# Mutating a minibinder against the anti-sigma B factor antagonist

The target was the anti-sigma B factor antagonist of Pseudidiomarina aestuarii.

Target sequence: MAATATWSPQEDATVIALSGPLDRNSVPALWQERAKWLAGEGDLTLHLADVEKVDSAGVALLIQAQKILKQQRRTLKLQQANRQLRAIVEVSGVADLLNFND

Starting minibinder: EEEEEEEEDEEEDQEEVLMELGMTLLIIVVKRYRRRKKSGGDDDDEDTELLKKLLRSFYRSFPDSSKVPPKYKRIWKKLLAMLLD

Predicted structure:
């Protein structure tokens, strides 16, 4: 089973669900498609309920996505982030750069 | 309608993406770590160990330092010196 991250639009047009791992093996392909899942208007919510495994590459992806949206005057919101993601963000000292919205 | 199928340096693109994202995060983490130490935070052995863990994890993807792109070589050397000392 390939360790691939995928993204899918939700019925709420401002929400994109991510599924699969966010780790060094999955992040590059997901990042390559960022123009597609960051597309749109206004604030973006990434729903992370189906993201189980996270490492620092996943955190790096989220931080850079936030920076891109901020340059577009948009806000990135994260829903249902698991404990592993939150722990990495806290220890890295970058929690203030992300909006955990739940 | 994506006919500009680049010539598929897909593996190279993956390594470049990881290097770009990883270096950006590491730079942020190191800058914040240094600010905490300057502010009189005595030591944060856990923060230092996390930094080393991130560096080791990152360097495992690029075991040959000669393949580090030129734009990252200066920062790469600084971070490696921090890991060794």
């Amino acid at each position: 089973m390939a360790a691939t991250a995928t993204w899918s639009p939700q019925e709420d047009a401002t929400v994109i669900a991510l599924s699969g791992p966010l780790d060094r093996n999955s992040v590059p392909a997901l990042w390559q498609e960022r123009a597609k899942w960051l597309a749109g208007e206004g604030d973006l919510t990434l729903h992370l309920a189906d993201v189980e495994k996270v490492d620092s590459a996943g955190v790096a992806l989220l931080i850079q996505a936030q920076k891109i949206l901020k340059q577009q005057r948009r806000t990135l919101k994260l829903q249902q982030a698991n404990r592993q993601l939150r722990a990495i963000v806290e220890v890295s000292g970058v929690a203030d750069l992300l909006n955990f919205n739940d | 309608e994506e006919e500009e199928e680049e010539e598929e340096d897909e593996e190279e693109d993956q390594e470049e993406v990881l290097m770009e994202l990883g270096m950006t995060l590491l730079i942020i983490v190191v800058k914040r770590y240094r600010r905490r130490k300057k502010s009189g935070g005595d030591d944060d052995d856990e923060d230092t160990e996390l930094l080393k863990k991130l560096l080791r994890s990152f360097y495992r993807s690029f075991p040959d330092s000669s393949k580090v792109p030129p734009k990252y070589k200066r920062i790469w050397k600084k971070l490696l010196a921090m890991l060794l000392d």

However plausible they look, the structures and binding effects described here were all computed, and none was measured.

## Along the binder's first helix

Introduced into the starting binder, Q14E and V29I gave a predicted affinity that was essentially conserved. Both lay on helix 1. Glutamate at 14 rested against the target's P28 as glutamine had, and isoleucine at 29 met the target's S92 as valine had. Elsewhere, binder L25 reached target I63 and binder F58 reached target S56, while binder T24 left target Q64. Each replacement roughly preserved the old side chain's shape, which probably explained the tolerance. The starting sequence remained the best design so far.

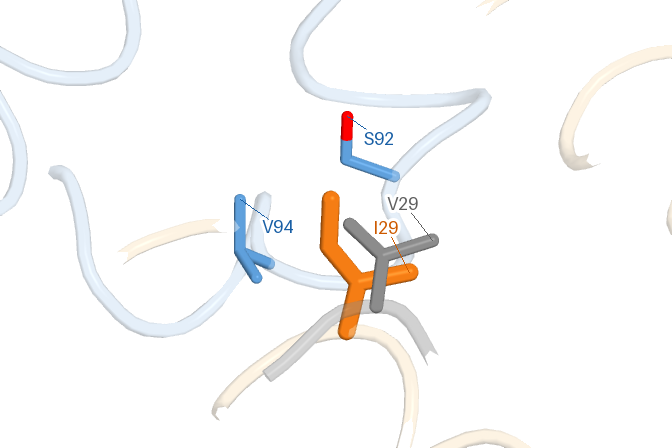
V29I beside target S92 and V94, with the old side chain gray, the new one orange and the target's residues blue. Only one of the repeated predictions is pictured each time, with dashes for its possible hydrogen bonds; a bond that most other predictions lack is treated as absent in the text.

Q14F and L25S, applied to the starting binder, yielded a far looser predicted binder. The model could not place it reliably, so only the old contacts offered clues. Binder Q14 had touched target P28, and binder L25 had covered target V59 and A60. A small, polar serine would leave that nonpolar pair poorly covered, although the bulky phenylalanine at 14 could also have contributed. Neither mutation was kept.

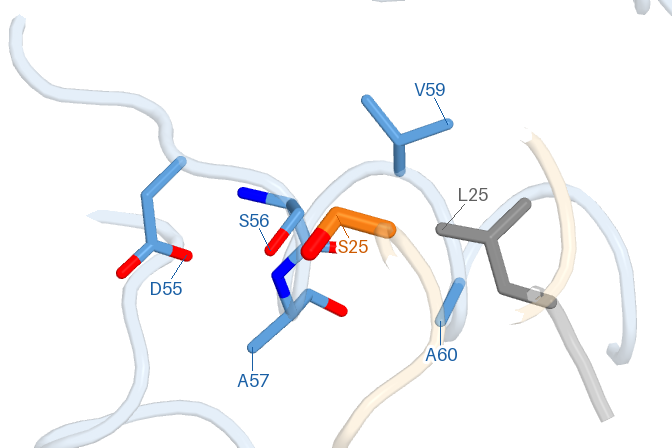
L25S, laid onto the earlier design's pose, near target S56, V59 and A60.

My guess from the prediction was that L18T and R32L weakened binding severely. Again no trustworthy complex emerged. Binder L18 had lain against target R24 and P28. Binder R32, farther along helix 1, had formed a salt bridge with target D96, donated a hydrogen bond to the backbone of target G93 and leaned on target L97. Leucine could make neither polar bond, a likely cost, though threonine also offered less nonpolar surface at 18. Both were dropped.

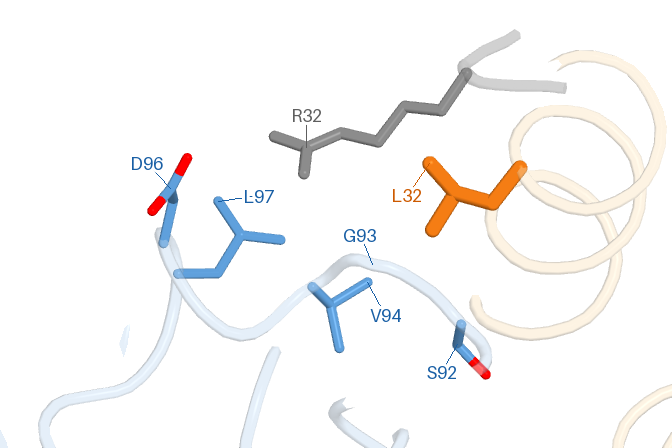
R32L near target G93, D96 and L97.

Introducing L18V and T24A produced no real shift in predicted binding. Valine still reached target R24 and P28, alanine still touched target Q64, and binder L25 picked up target V94. Apparently neither the full length of leucine at 18 nor the hydroxyl at 24 was essential here. The starting sequence stayed in place.

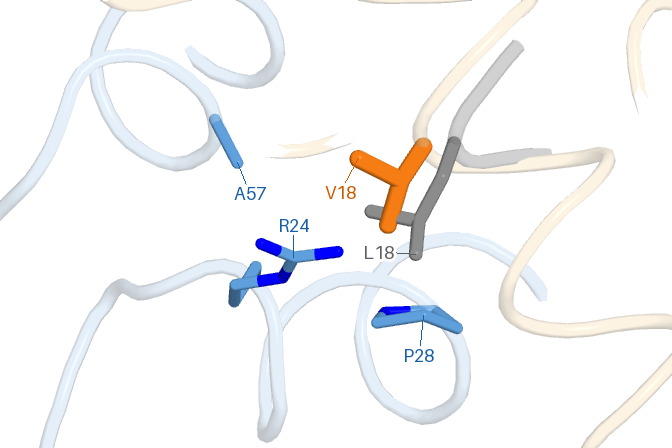
L18V beside target R24 and P28.

## Around the target's R24, S56 and A57

Introduced into the starting binder, G22L and S57E gave a greatly improved predicted affinity. Neither original residue had made lasting contact with the target. Leucine at 22, on helix 1, now lay over target S56 and A57, and glutamate at 57, on helix 2, formed a salt bridge with target R24. Binder V17 also gained target Q32, while binder L18 lost target P28.

Leucine plausibly filled space above two small side chains, and it generally stabilizes a helix better than glycine. Glutamate supplied a partner for a positive charge. The credit could not be divided between them, and both were carried forward in the new best design so far.

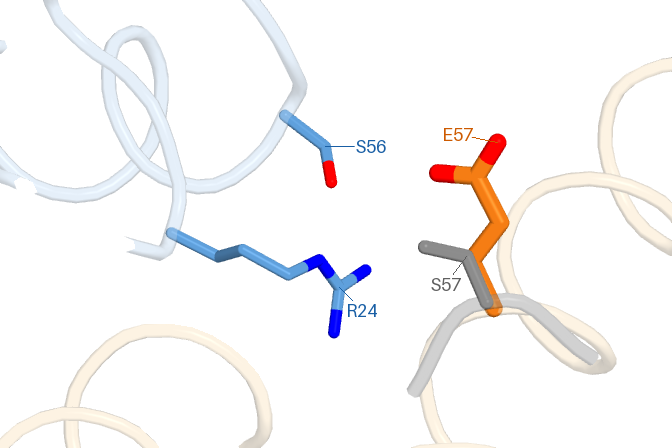
S57E beside target R24 and S56.

L21N and E57D, applied to this new binder, yielded a much looser predicted binder with no dependable placement. Binder L21 had nestled among target W31, A60 and Q64, a largely nonpolar site ill suited to asparagine's amide. Aspartate at 57 kept the charge that had paired with target R24 but was one carbon shorter. Either change could have hurt, and neither was retained.

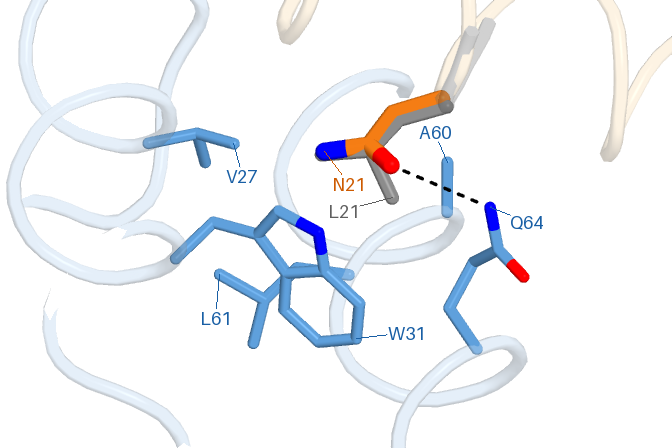
L21N among target W31, A60 and Q64.

My reading of the model was that R32N and E57D weakened binding. Asparagine kept the hydrogen bond to the target's G93 backbone but lost target D96 and L97, and aspartate only grazed target R24. Two salt bridges had thus gone with the shorter side chains, and the pair was discarded. This decline was milder than the previous one, which also involved E57D, hinting that L21N had done damage of its own.

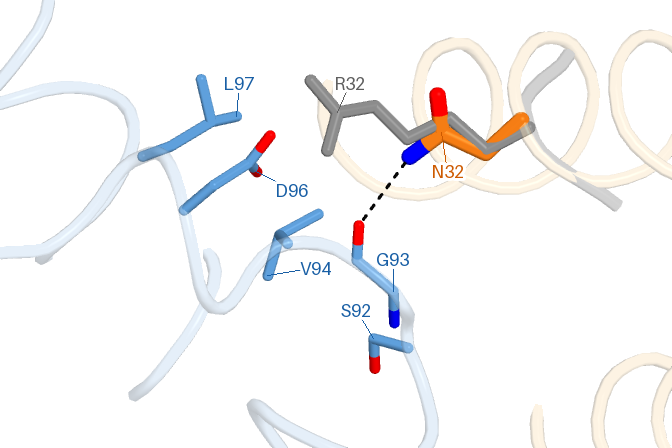
R32N near target G93, D96 and L97.

## The edges at the target's P28 and V91

Introducing Q14K and L50Q brought an improvement in predicted binding. Lysine at 14 touched target P28 just as glutamine had, and glutamine at 50, on helix 2, took over leucine's contact with target V91. The unchanged contacts did not explain the gain. Possibly both sites were exposed enough to suit side chains that touch through their carbons and turn a polar tip toward water. Both mutations joined the best design so far.

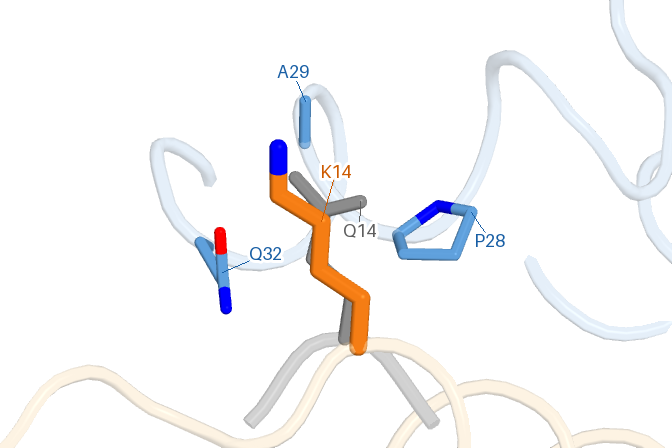
Q14K near target P28, A29 and Q32.

Introduced into that binder, K14M and V29Q gave a badly compromised predicted affinity. Methionine spread from target P28 onto A29 and Q32, and glutamine traded valine's snug contact with target S92 for a hydrogen bond to its backbone. Binder L18, T24 and L25 gained contacts with target A57, Q64 and V94, respectively, but binder R32 slipped off target L97. Extra contacts were evidently no guarantee of a better design. Perhaps the longer, polar residue at 29 disturbed R32 a turn away, though losing the charge at 14 could also have mattered. Both were rejected.

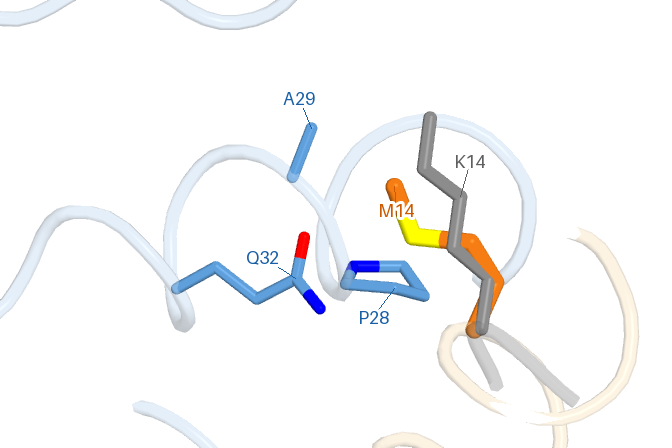
K14M beside target P28, A29 and Q32.

V17I and R32Q, applied to the best design so far, yielded a far weaker binder in the prediction. Isoleucine at 17, on helix 1, kept valine's contacts with target P28 and W31 and added target Q32. Glutamine at binder position 32 merely rested against target G93, without the hydrogen bond, the salt bridge to target D96 or the contact with target L97. Those losses made R32Q the likelier cause. Neither mutation was kept.

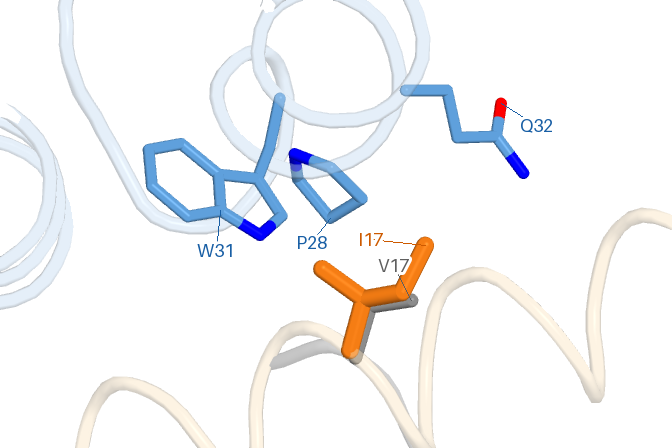
V17I beside target P28, W31 and Q32.

My guess, going by the computation, was that L51K and F58M strengthened binding. Neither helix 2 position had held a steady contact, and the new lysine and methionine only brushed target V91 and S56, respectively. The clearer changes involved their neighbors: binder L54 settled against target V91 and S92, and binder S61 gained a backbone hydrogen bond with target R24. Replacing two bulky hydrophobic residues with more flexible ones may have let the helix sit better against the target. The pair was carried forward as the best design so far.

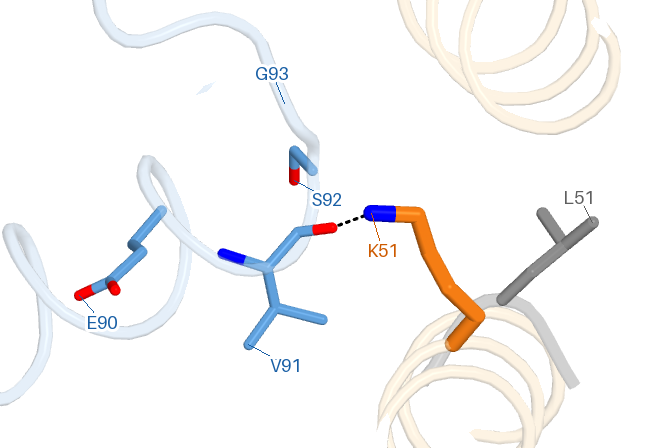
L51K near target E90, V91 and S92.

Introducing V17I and K73Q left predicted binding about where it was. Isoleucine again added target Q32 to P28 and W31, and binder K14 extended to target A29 and Q32. Position 73, on helix 3, stayed clear of the target with either side chain. Since V17I appeared harmless here, the earlier large decline pointed more firmly to R32Q. The best design so far was unchanged.

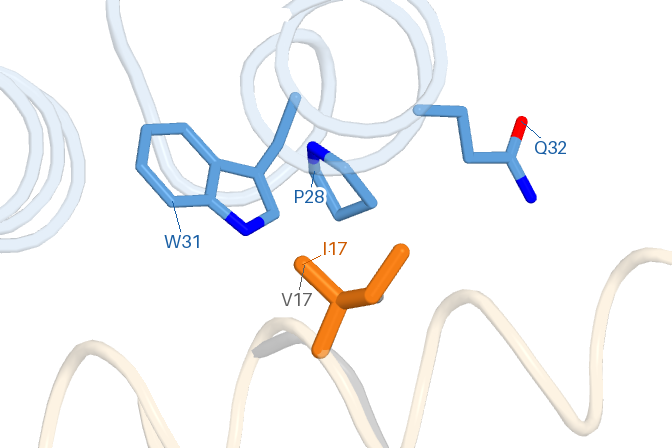
V17I, in the design with K73Q, near target P28, W31 and Q32.

## The central patch at the target's S56 to A60

Introduced into the binder, L25F and S61T gave a sharply reduced predicted affinity. Leucine at 25 had fitted against target S56, V59 and A60. Phenylalanine left S56 and spread to target I63, S92 and V94, while binder L21 lost target A60. Threonine at 61 still touched target R24 but lacked the backbone hydrogen bond. The ring may have been too large to sit there without displacing its neighbors, and the branched threonine may have added strain in helix 2. Both were dropped.

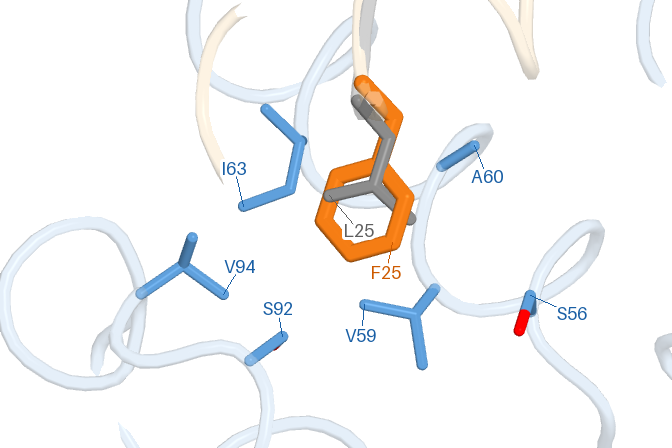
L25F among target V59, A60, I63, S92 and V94.

L22S and R60E, applied to the same binder, yielded a much looser modelled interaction. Serine gave up leucine's cover of target S56 and A57 and only skimmed target A60. On helix 2, binder R60 had made a marginal contact with target R24, and glutamate made no lasting one despite its complementary charge. The lost bulk at 22 seemed the simpler explanation, consistent with the earlier gain that included G22L. Neither was adopted.

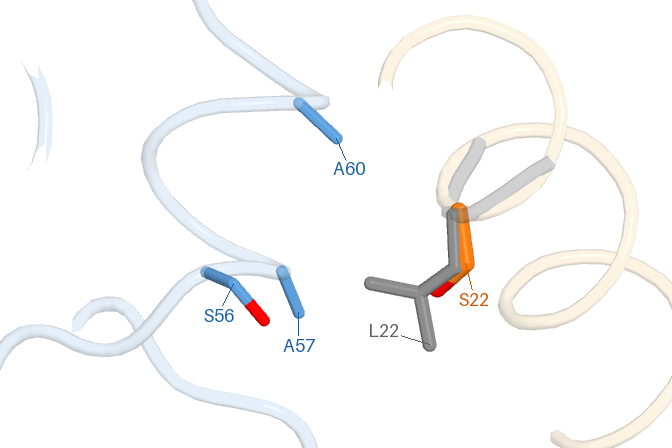
L22S near target S56, A57 and A60.

My expectation from the model was that L22F and Q50L weakened binding greatly. Phenylalanine touched the same target residues as leucine, S56 and A57, and the restored leucine at 50 still met target V91. Binder L18 regained target P28, while binder L25 shifted from target S56 toward V94. These modest changes did not account for so large a drop. A rigid ring might have fitted poorly at 22, and Q50L undid half of an earlier favorable pair. Both were set aside.

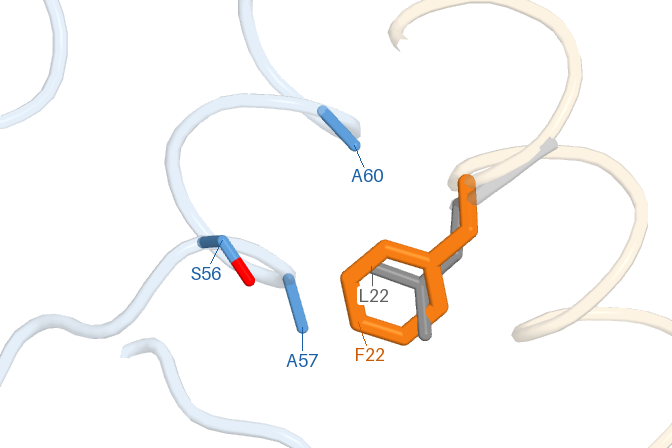
L22F beside target S56 and A57.

## The target's G93 to L97 and the surrounding rim

Introducing L25V and R32K caused a large decline in predicted binding. Valine reached only target A60, losing S56 and V59. Lysine kept a hydrogen bond to the target's G93 backbone but engaged neither target D96 nor L97. Binder T24 gained a hydrogen bond to target Q64, and binder S61 lost its bond with target R24. Valine was probably too short, and positive charge alone did not seem to replace arginine, whose broad tip can bond with several partners at once. Neither mutation was kept.

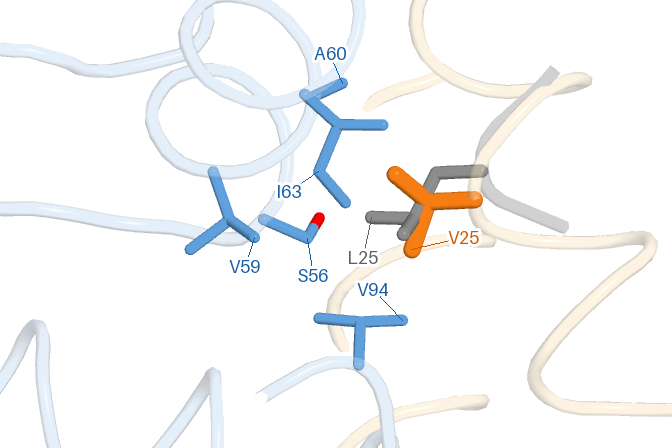
L25V near target S56, V59 and A60.

Introduced into the binder, R32E and E57S gave a severely compromised predicted affinity. Neither new residue held onto the target. Glutamate at 32 put a negative charge where arginine had paired with target D96, so repulsion was likely. In the best design so far, binder E57 no longer bridged to target R24. It instead lay against target S56 and hydrogen-bonded to its side chain and backbone, despite the like charge of target D55 nearby. Serine lost all of this, presumably for lack of reach. Both were discarded.

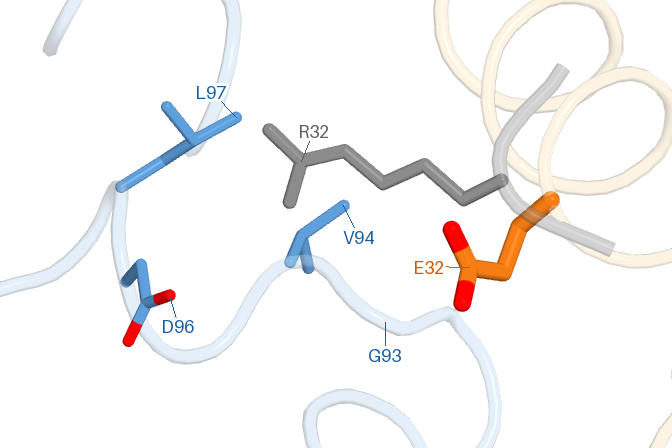
R32E near target G93, D96 and L97.

K14R and V29D, applied to the best design so far, yielded a far looser predicted binder whose position on the target was uncertain. Binder K14 had touched target P28, and binder V29 had touched target S92. Arginine preserved the charge at 14, so suspicion fell more on aspartate, which would be costly to shield from water and is a poor helix former. That remained an inference, and neither mutation was retained.

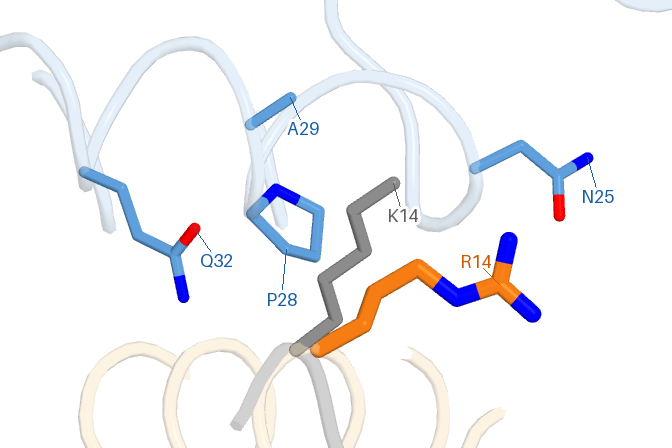
K14R near target N25, P28, A29 and Q32.

## What the target wants from a binder

The best design overall carried Q14K, G22L, L50Q, L51K, S57E and F58M. It was predicted to bind far better than the starting sequence, with a confidently modelled interface.

Final sequence: EEEEEEEEDEEEDKEEVLMELLMTLLIIVVKRYRRRKKSGGDDDDEDTEQKKKLLREMYRSFPDSSKVPPKYKRIWKKLLAMLLD

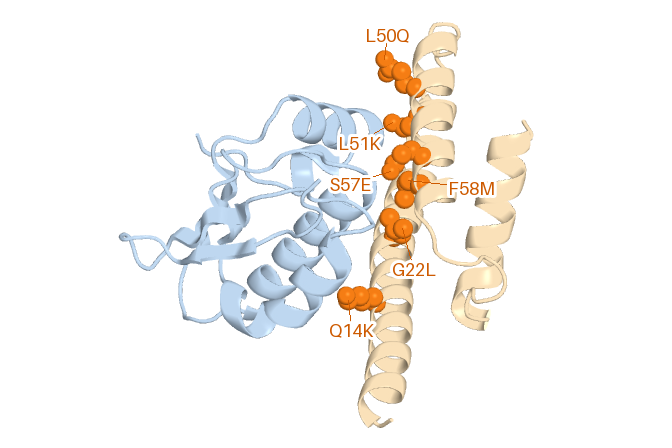
The final complex, with the target pale blue, the binder pale orange and the side chains that differ from the start as orange spheres.

Because mutations came in pairs, each position's preference was inferred. The predictions favored a stripe of medium-sized nonpolar side chains on binder helix 1: L21 against target W31, A60 and Q64, L22 over target S56 and A57, and L25 on target S56, V59 and A60. Valine or isoleucine suited binder positions 17 and 29, leucine or valine suited 18, and threonine or alanine suited 24. Arginine at binder position 32 was the most consistent preference, as no substitute reproduced its combined hold on target G93, D96 and L97.

On helix 2, the predictions favored L54 against target V91 and S92, the long acidic E57 near target S56 and R24, and the small S61 beside target R24. At the margins they favored the flexible K14, Q50, K51 and M58. They argued against polar residues at binder positions 21, 22, 25 and 29, aromatic rings at 22 or 25, shortening 25 or 57, and any of the tested replacements for R32.